# A nanobody against a Desulfurococcales PIN domain nuclease

Target, a PIN domain nuclease from Desulfurococcales: MNKKDYQILLDTSFLLPFLGFKTDDIIINTLPKLRRYYLYYSDLSLLEALWKISKIVKKENLEIIIEGIRLIKKDLYHIRLDERAIEIAINLYMLGHKDLIDDLLYGIAISQDLMFLSIDRSLESFIKEHGYENVFIHPEEIE

Starting nanobody, numbered sequentially along its chain: EVQLVESGGGLVQAGGSLRLSCVASGITFRLIMMAWYRQPPGNERDWVATIINDNIGYADSVKGRFTVSRDNAKNTLYLQMNSLEPEDTATYYCWDFENKIWGQGTLVTVSS

All structures and outcomes here come from computer prediction, and none is measured in an experiment.

## Contacts across the CDR loops

Q: What does K100F do in the binder's CDR3?

A: It brings a large predicted loss against the starting design, which is the first reference. Lys100 only grazes the target's Asp75, whereas Phe100 rests against it. A nonpolar ring is a poor partner for a carboxylate, which may explain why closer contact does not help. The binder's Asn55 and Glu98 also lose packing against the target's Lys22 and Lys74, respectively.

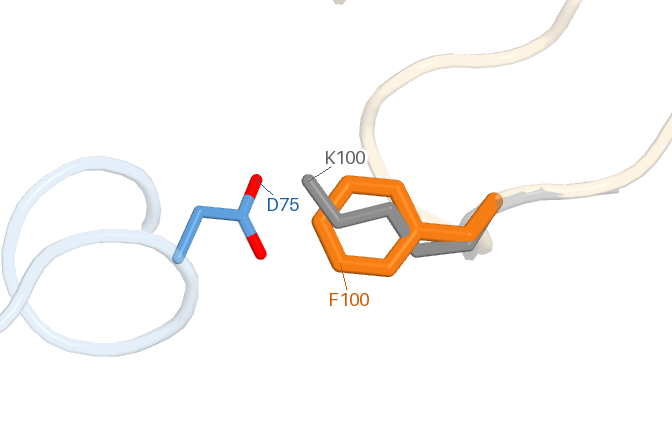
K100F beside the target's Asp75, with the old side chain in gray, the new one in orange and target residues in blue. These views use one predicted model apiece and draw its polar contacts as dashes; some don't hold up in repeat predictions, and the text doesn't count them.

Q: How does I52M fare in CDR2?

A: The result is a predicted loss. Ile52 lies against the target's Pro17 and Leu31, and the longer methionine also reaches Phe18 and Ile28. However, the binder's Met33 loses its contact with Leu31, so the added length may disturb neighbouring side chains.

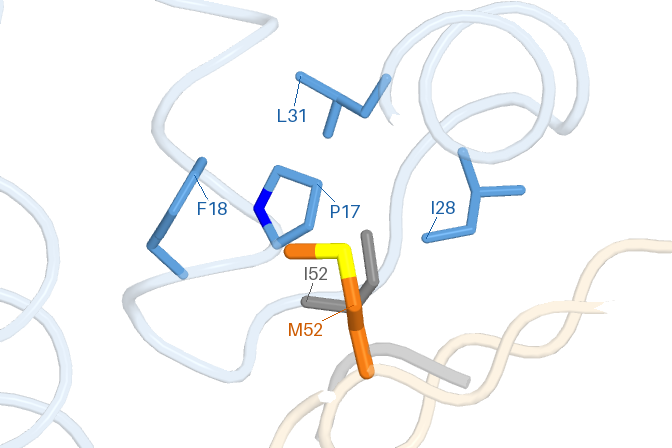
I52M with the target's Pro17, Phe18, Ile28 and Leu31.

Q: What follows from M33N in CDR1?

A: The prediction hardly changes, and Met33 stays. Methionine touches the target's Phe18, Leu31 and Pro32, while the shorter, polar asparagine keeps only Phe18. The binder's Ile32 also loses packing, but its Ile52 now meets Phe18 and its Phe97 meets Pro32, which may compensate.

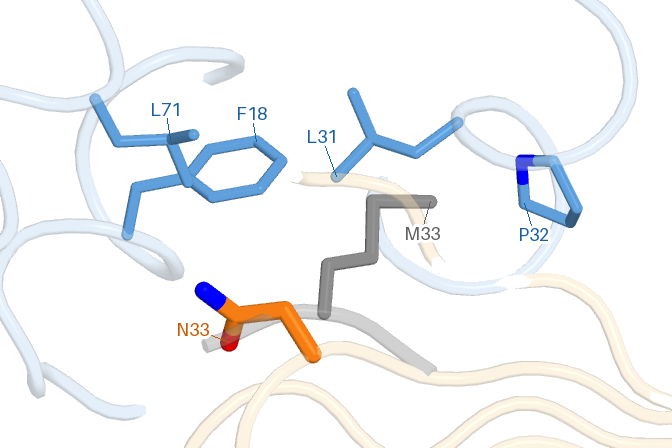
M33N with the target's Phe18, Leu31, Pro32 and Leu71.

Q: What about I32F, next door in CDR1?

A: This mutant shows a predicted loss. Ile32 sits against Glu67 and Leu71 on a target helix, and phenylalanine retains only Glu67. The binder's Met33 also comes away from the target's Leu31 and Pro32, suggesting that the broad ring fits less well than isoleucine.

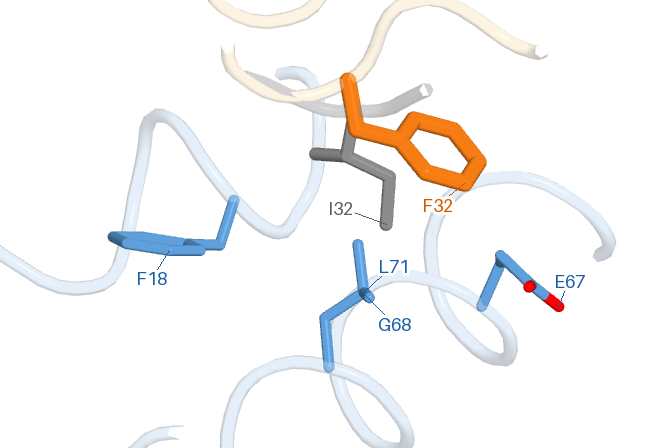
I32F with the target's Phe18, Glu67, Gly68 and Leu71.

## The hydrophobic face of the target's helices

Q: What happens when I52V in CDR2 is combined with F97W in CDR3?

A: Together they give a predicted gain, and this mutant becomes the reference. Val52 keeps the target's Pro17 and trades Leu31 for Phe18. Where Phe97 touches the target's Phe18, Leu71 and Asp75, Trp97 lies against Leu34, Arg35, Leu39 and Leu71 and hydrogen-bonds to Asp75. Tryptophan offers both a wide nonpolar face and an NH donor, a plausible match for leucines bordered by an acid. Because the mutations arrive together, neither can take the credit alone.

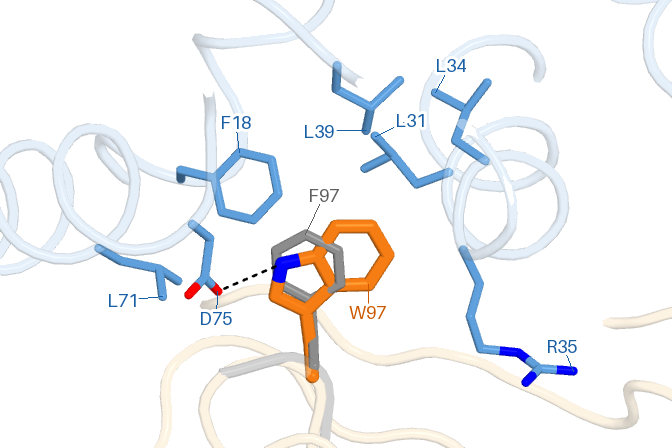
F97W with the target's Phe18, Leu31, Leu34, Arg35, Leu39, Leu71 and Asp75.

Q: How does W97L compare with this reference?

A: A large predicted loss follows. Leu97 gives up tryptophan's contacts with the target's Leu34, Arg35, Leu39 and Leu71, and it only brushes Asp75, with no hydrogen bond. Being hydrophobic is apparently not enough at this CDR3 position without the reach or the donor of tryptophan.

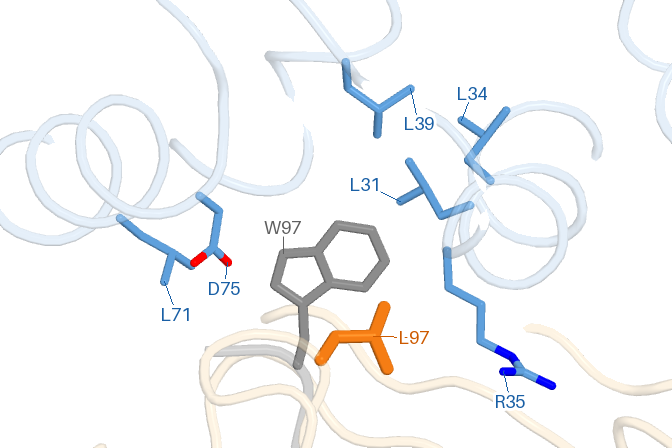
W97L with the target's Leu31, Leu34, Arg35, Leu39, Leu71 and Asp75.

## CDR2 and its surroundings

Q: What is the effect of I56T in CDR2?

A: It yields a predicted gain and is carried into the reference. Ile56 makes only glancing contact with the target's Ile28, and Thr56 is similarly marginal to Ile28 and Asp25. Elsewhere, the binder's Arg30 forms a salt bridge with the target's Glu67, and the backbone of its Tyr58 hydrogen-bonds to the target's Asn29. A small polar residue may suit this edge, but its own contacts do not explain the gain.

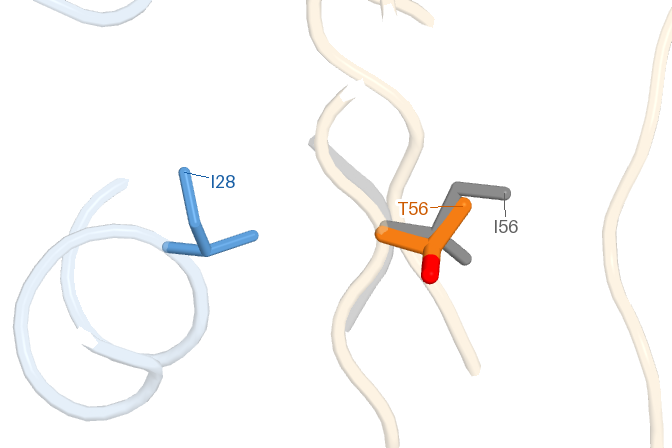
I56T beside the target's Ile28.

Q: What do F29Y in CDR1 and V52I in CDR2 do together?

A: There is no clear predicted change, so the reference keeps Phe29 and Val52. Phe29 leans on the target's Arg70, while Tyr29 has no lasting contact. Ile52 adds the target's Leu31 to valine's Pro17 and Phe18, and the binder's Tyr37 loses a hydrogen bond to the target's Arg35. Both mutations may be harmless, or their effects may cancel.

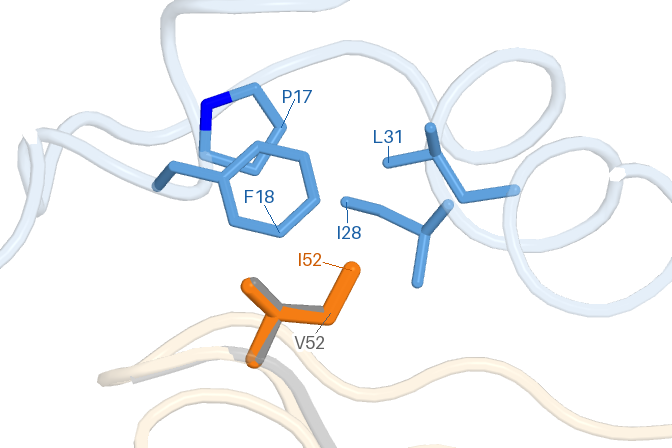
V52I with the target's Pro17, Phe18, Ile28 and Leu31.

Q: How does N55Y work out in CDR2?

A: The outcome is a predicted loss. Asn55 hydrogen-bonds to the backbone of Phe21 and Thr23 in a target loop and touches Lys22 and Ile28. Tyrosine covers more of the loop but bonds to the backbone of Gly20 and Lys22 instead. The short amide probably matches this backbone better. A salt bridge between the binder's Lys100 and the target's Asp75 also disappears.

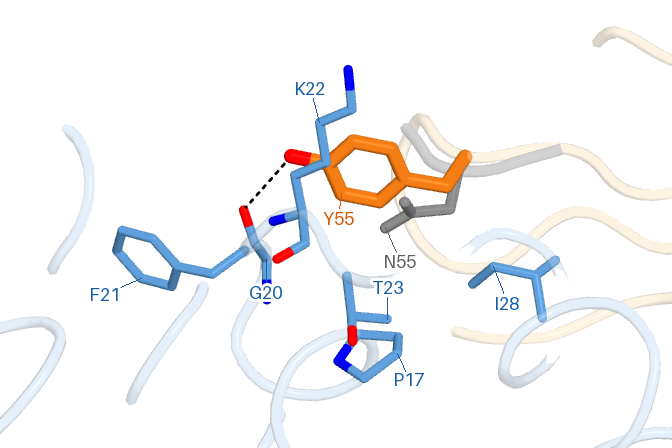
N55Y with the target's Pro17, Gly20, Phe21, Lys22, Thr23 and Ile28.

Q: And N53R, in the same binder loop?

A: Here the model predicts a loss. Asn53 hydrogen-bonds to the backbone of the target's Pro17 and Phe18. Arginine drops the Pro17 bond, reaches the backbone of Ile64 and forms a salt bridge with Glu67. Meanwhile, the binder's Phe29, Trp97 and Lys100 lose the target's Arg70, Leu71 and Asp75, respectively. The new charge pair seems to come at the expense of fit along that helix.

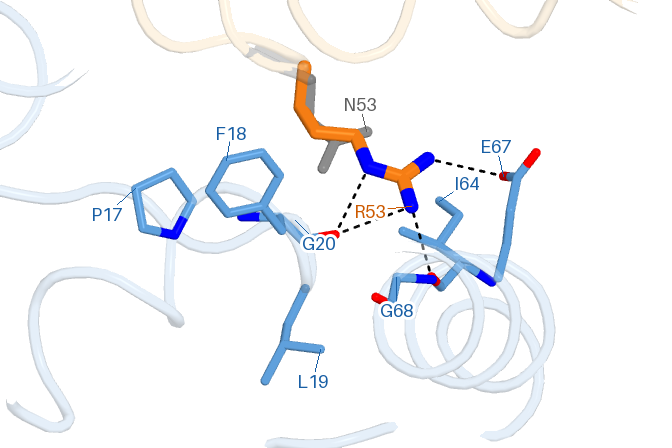
N53R with the target's Pro17, Phe18, Leu19, Gly20, Ile64, Glu67 and Gly68.

Q: What comes of G57I in CDR2?

A: The predicted loss is large. Gly57 just skims the target's Ile28 and Asn29. The mutant cannot be placed reliably on the target, so its contacts are unknown. Glycine may leave necessary room here, or allow a backbone shape that isoleucine resists.

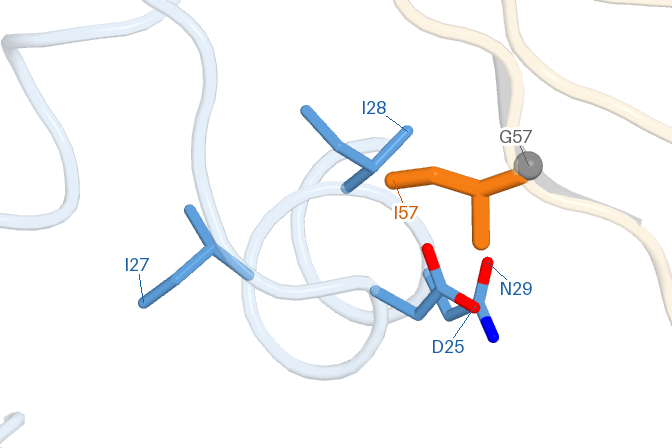
G57I laid onto the earlier design's pose, with the target's Asp25, Ile27, Ile28 and Asn29.

## Around the target's Arg35, Lys22 and Glu67

Q: What does K100D do in CDR3?

A: This is a predicted gain, and Asp100 joins the reference. Lysine's salt bridge to the target's Asp75 gives way to contact between aspartate and the target's Arg35. The backbones of the binder's Trp97 and Glu98 now hydrogen-bond to Arg35, although its Tyr37 and Tyr58 lose their hydrogen bonds to the target. A small acidic residue may help settle the arginine against CDR3, even without a salt bridge of its own.

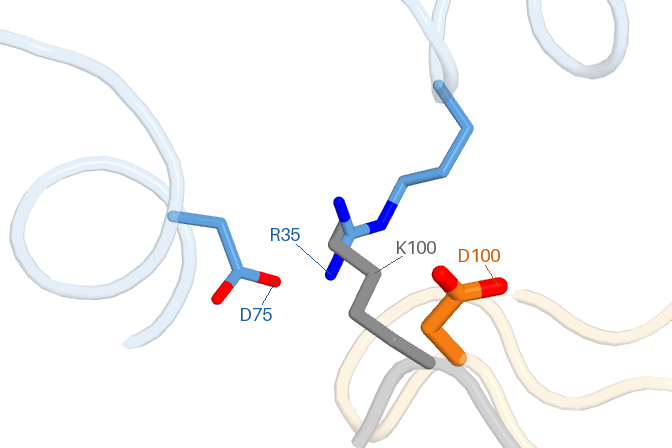
K100D with the target's Arg35 and Asp75.

Q: What is the result of D54Y in CDR2?

A: The prediction is essentially level, and Asp54 remains. Both residues hydrogen-bond to the target's Lys22 through their own backbone, which may be why the side chain matters little. Tyrosine's added contact with the target's Ile64 brings no evident benefit.

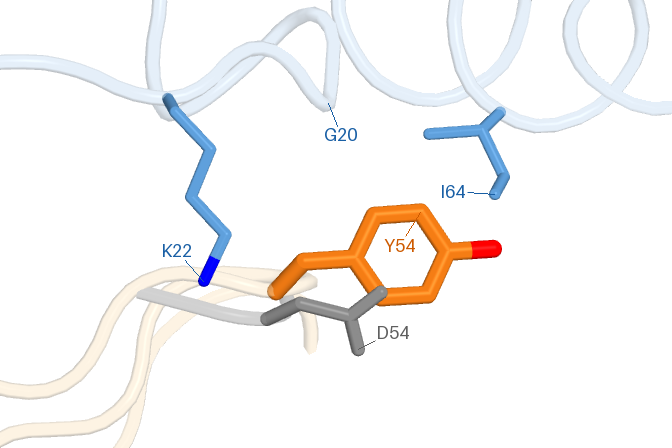
D54Y with the target's Gly20, Lys22 and Ile64.

Q: How does W97S fare in CDR3?

A: It causes a large predicted loss. In this reference, Trp97 touches the target's Phe18, Leu34, Arg35, Leu39 and Leu71 and hydrogen-bonds to Arg35 and Asp75. Serine keeps only a faint contact with Asp75, and the binder's Glu98 and Asp100 lose Arg35 too. As with leucine, a smaller side chain appears unable to fill the site.

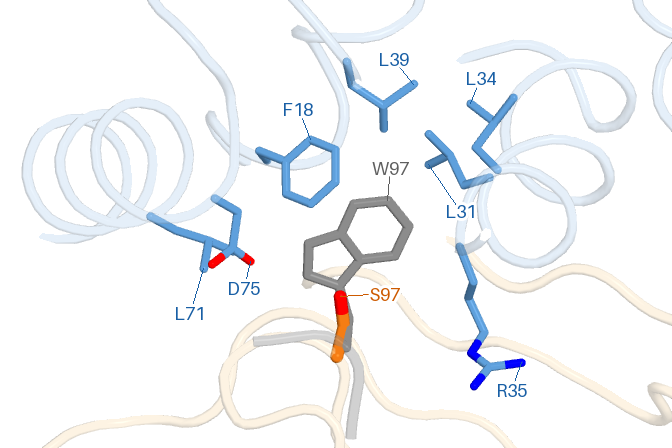
W97S with the target's Phe18, Leu31, Leu34, Arg35, Leu39, Leu71 and Asp75.

Q: What does I32K do in CDR1?

A: A large loss is predicted. Ile32 now touches the target's Phe18 as well as Glu67 and Leu71. Lysine loses Phe18 and forms no salt bridge with Glu67, so it probably leaves an unpaired charge by a nonpolar patch. Taken with I32F, this points to a compact aliphatic residue here.

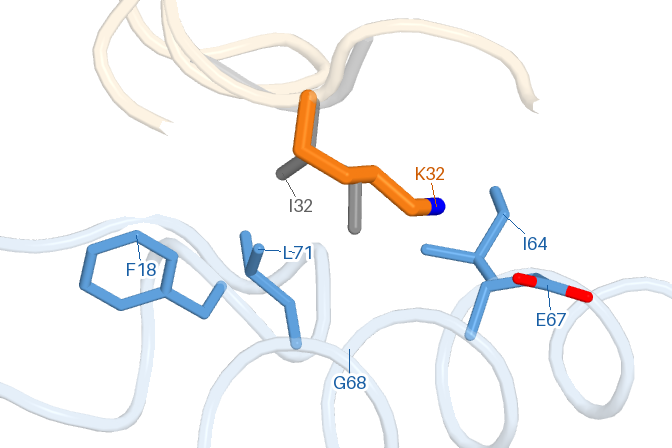
I32K with the target's Phe18, Ile64, Glu67, Gly68 and Leu71.

Q: What happens with D100W in CDR3?

A: The mutation leads to a predicted loss. Tryptophan touches the target's Arg35, as aspartate does, but the backbones of the binder's Trp97 and Glu98 no longer bond to that arginine. Trp97 also leaves the target's Phe18. Together with K100F, this suggests that an aromatic ring is ill suited to this charged surface.

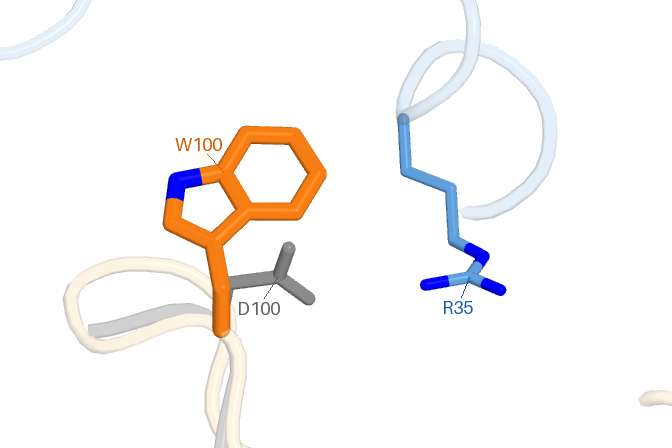
D100W beside the target's Arg35.

Q: How does G57Y turn out in CDR2?

A: It produces a large predicted loss. Unlike glycine, which only skims the target's Ile28 and Asn29, tyrosine presses against Lys22 and Ile28 and hydrogen-bonds to the Thr23 backbone. Yet the binder's Met33 and Trp47 lose the target's Pro32, and its Ile32 loses Phe18. Bulk here seems to shift the binder, in keeping with the poor result for isoleucine.

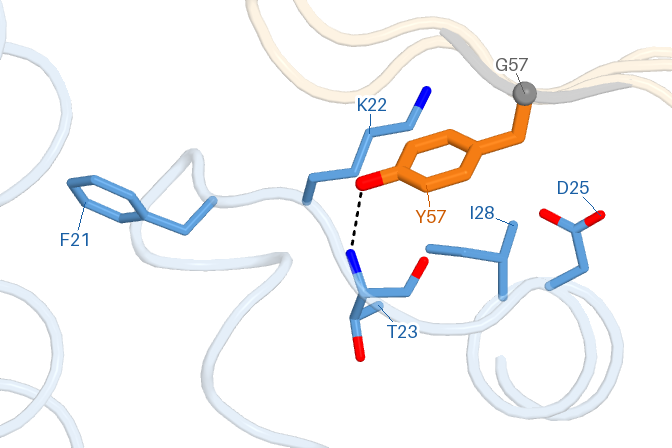
G57Y with the old binder laid onto the new pose, alongside the target's Phe21, Lys22, Thr23, Asp25 and Ile28.

## The whole interface

The best design carries I52V, I56T, F97W and K100D. It shows a large predicted gain over the start, and its interface is modelled with confidence.

Final nanobody: EVQLVESGGGLVQAGGSLRLSCVASGITFRLIMMAWYRQPPGNERDWVATIVNDNTGYADSVKGRFTVSRDNAKNTLYLQMNSLEPEDTATYYCWDWENDIWGQGTLVTVSS

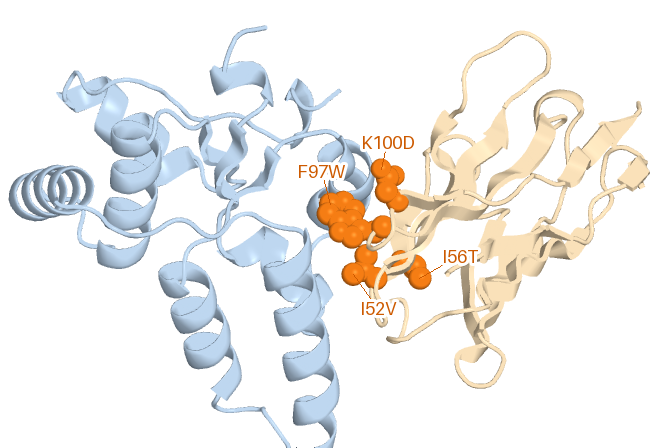
The final complex, with the target in pale blue, the binder in pale orange and the side chains that differ from the start as orange spheres.

The predictions favor a binder that covers the target's hydrophobic helix surfaces and meets their charged borders with polar groups. In CDR3, they favor tryptophan at 97, spanning the target's Phe18, Leu34, Leu39 and Leu71 while bonding to Asp75, and a small acid at 100 beside Arg35. The binder's Glu98 pairs with the target's Arg70 and Lys74, though that position is not varied.

In CDR1, isoleucine is favored at 32, against the target's Phe18 and Leu71. In CDR2, the preference is for a short branched residue at 52, asparagines at 53 and 55 to bond with the target's backbone from Pro17 to Thr23, threonine at 56 and glycine at 57. Binder positions 33 and 54 appear more tolerant.

The predictions argue against small side chains at 97, aromatics at 100, lysine or phenylalanine at 32, longer residues at 52, 53 and 55, and bulk at 57. On this target, extra contacts at one position often come with a poorer predicted fit elsewhere.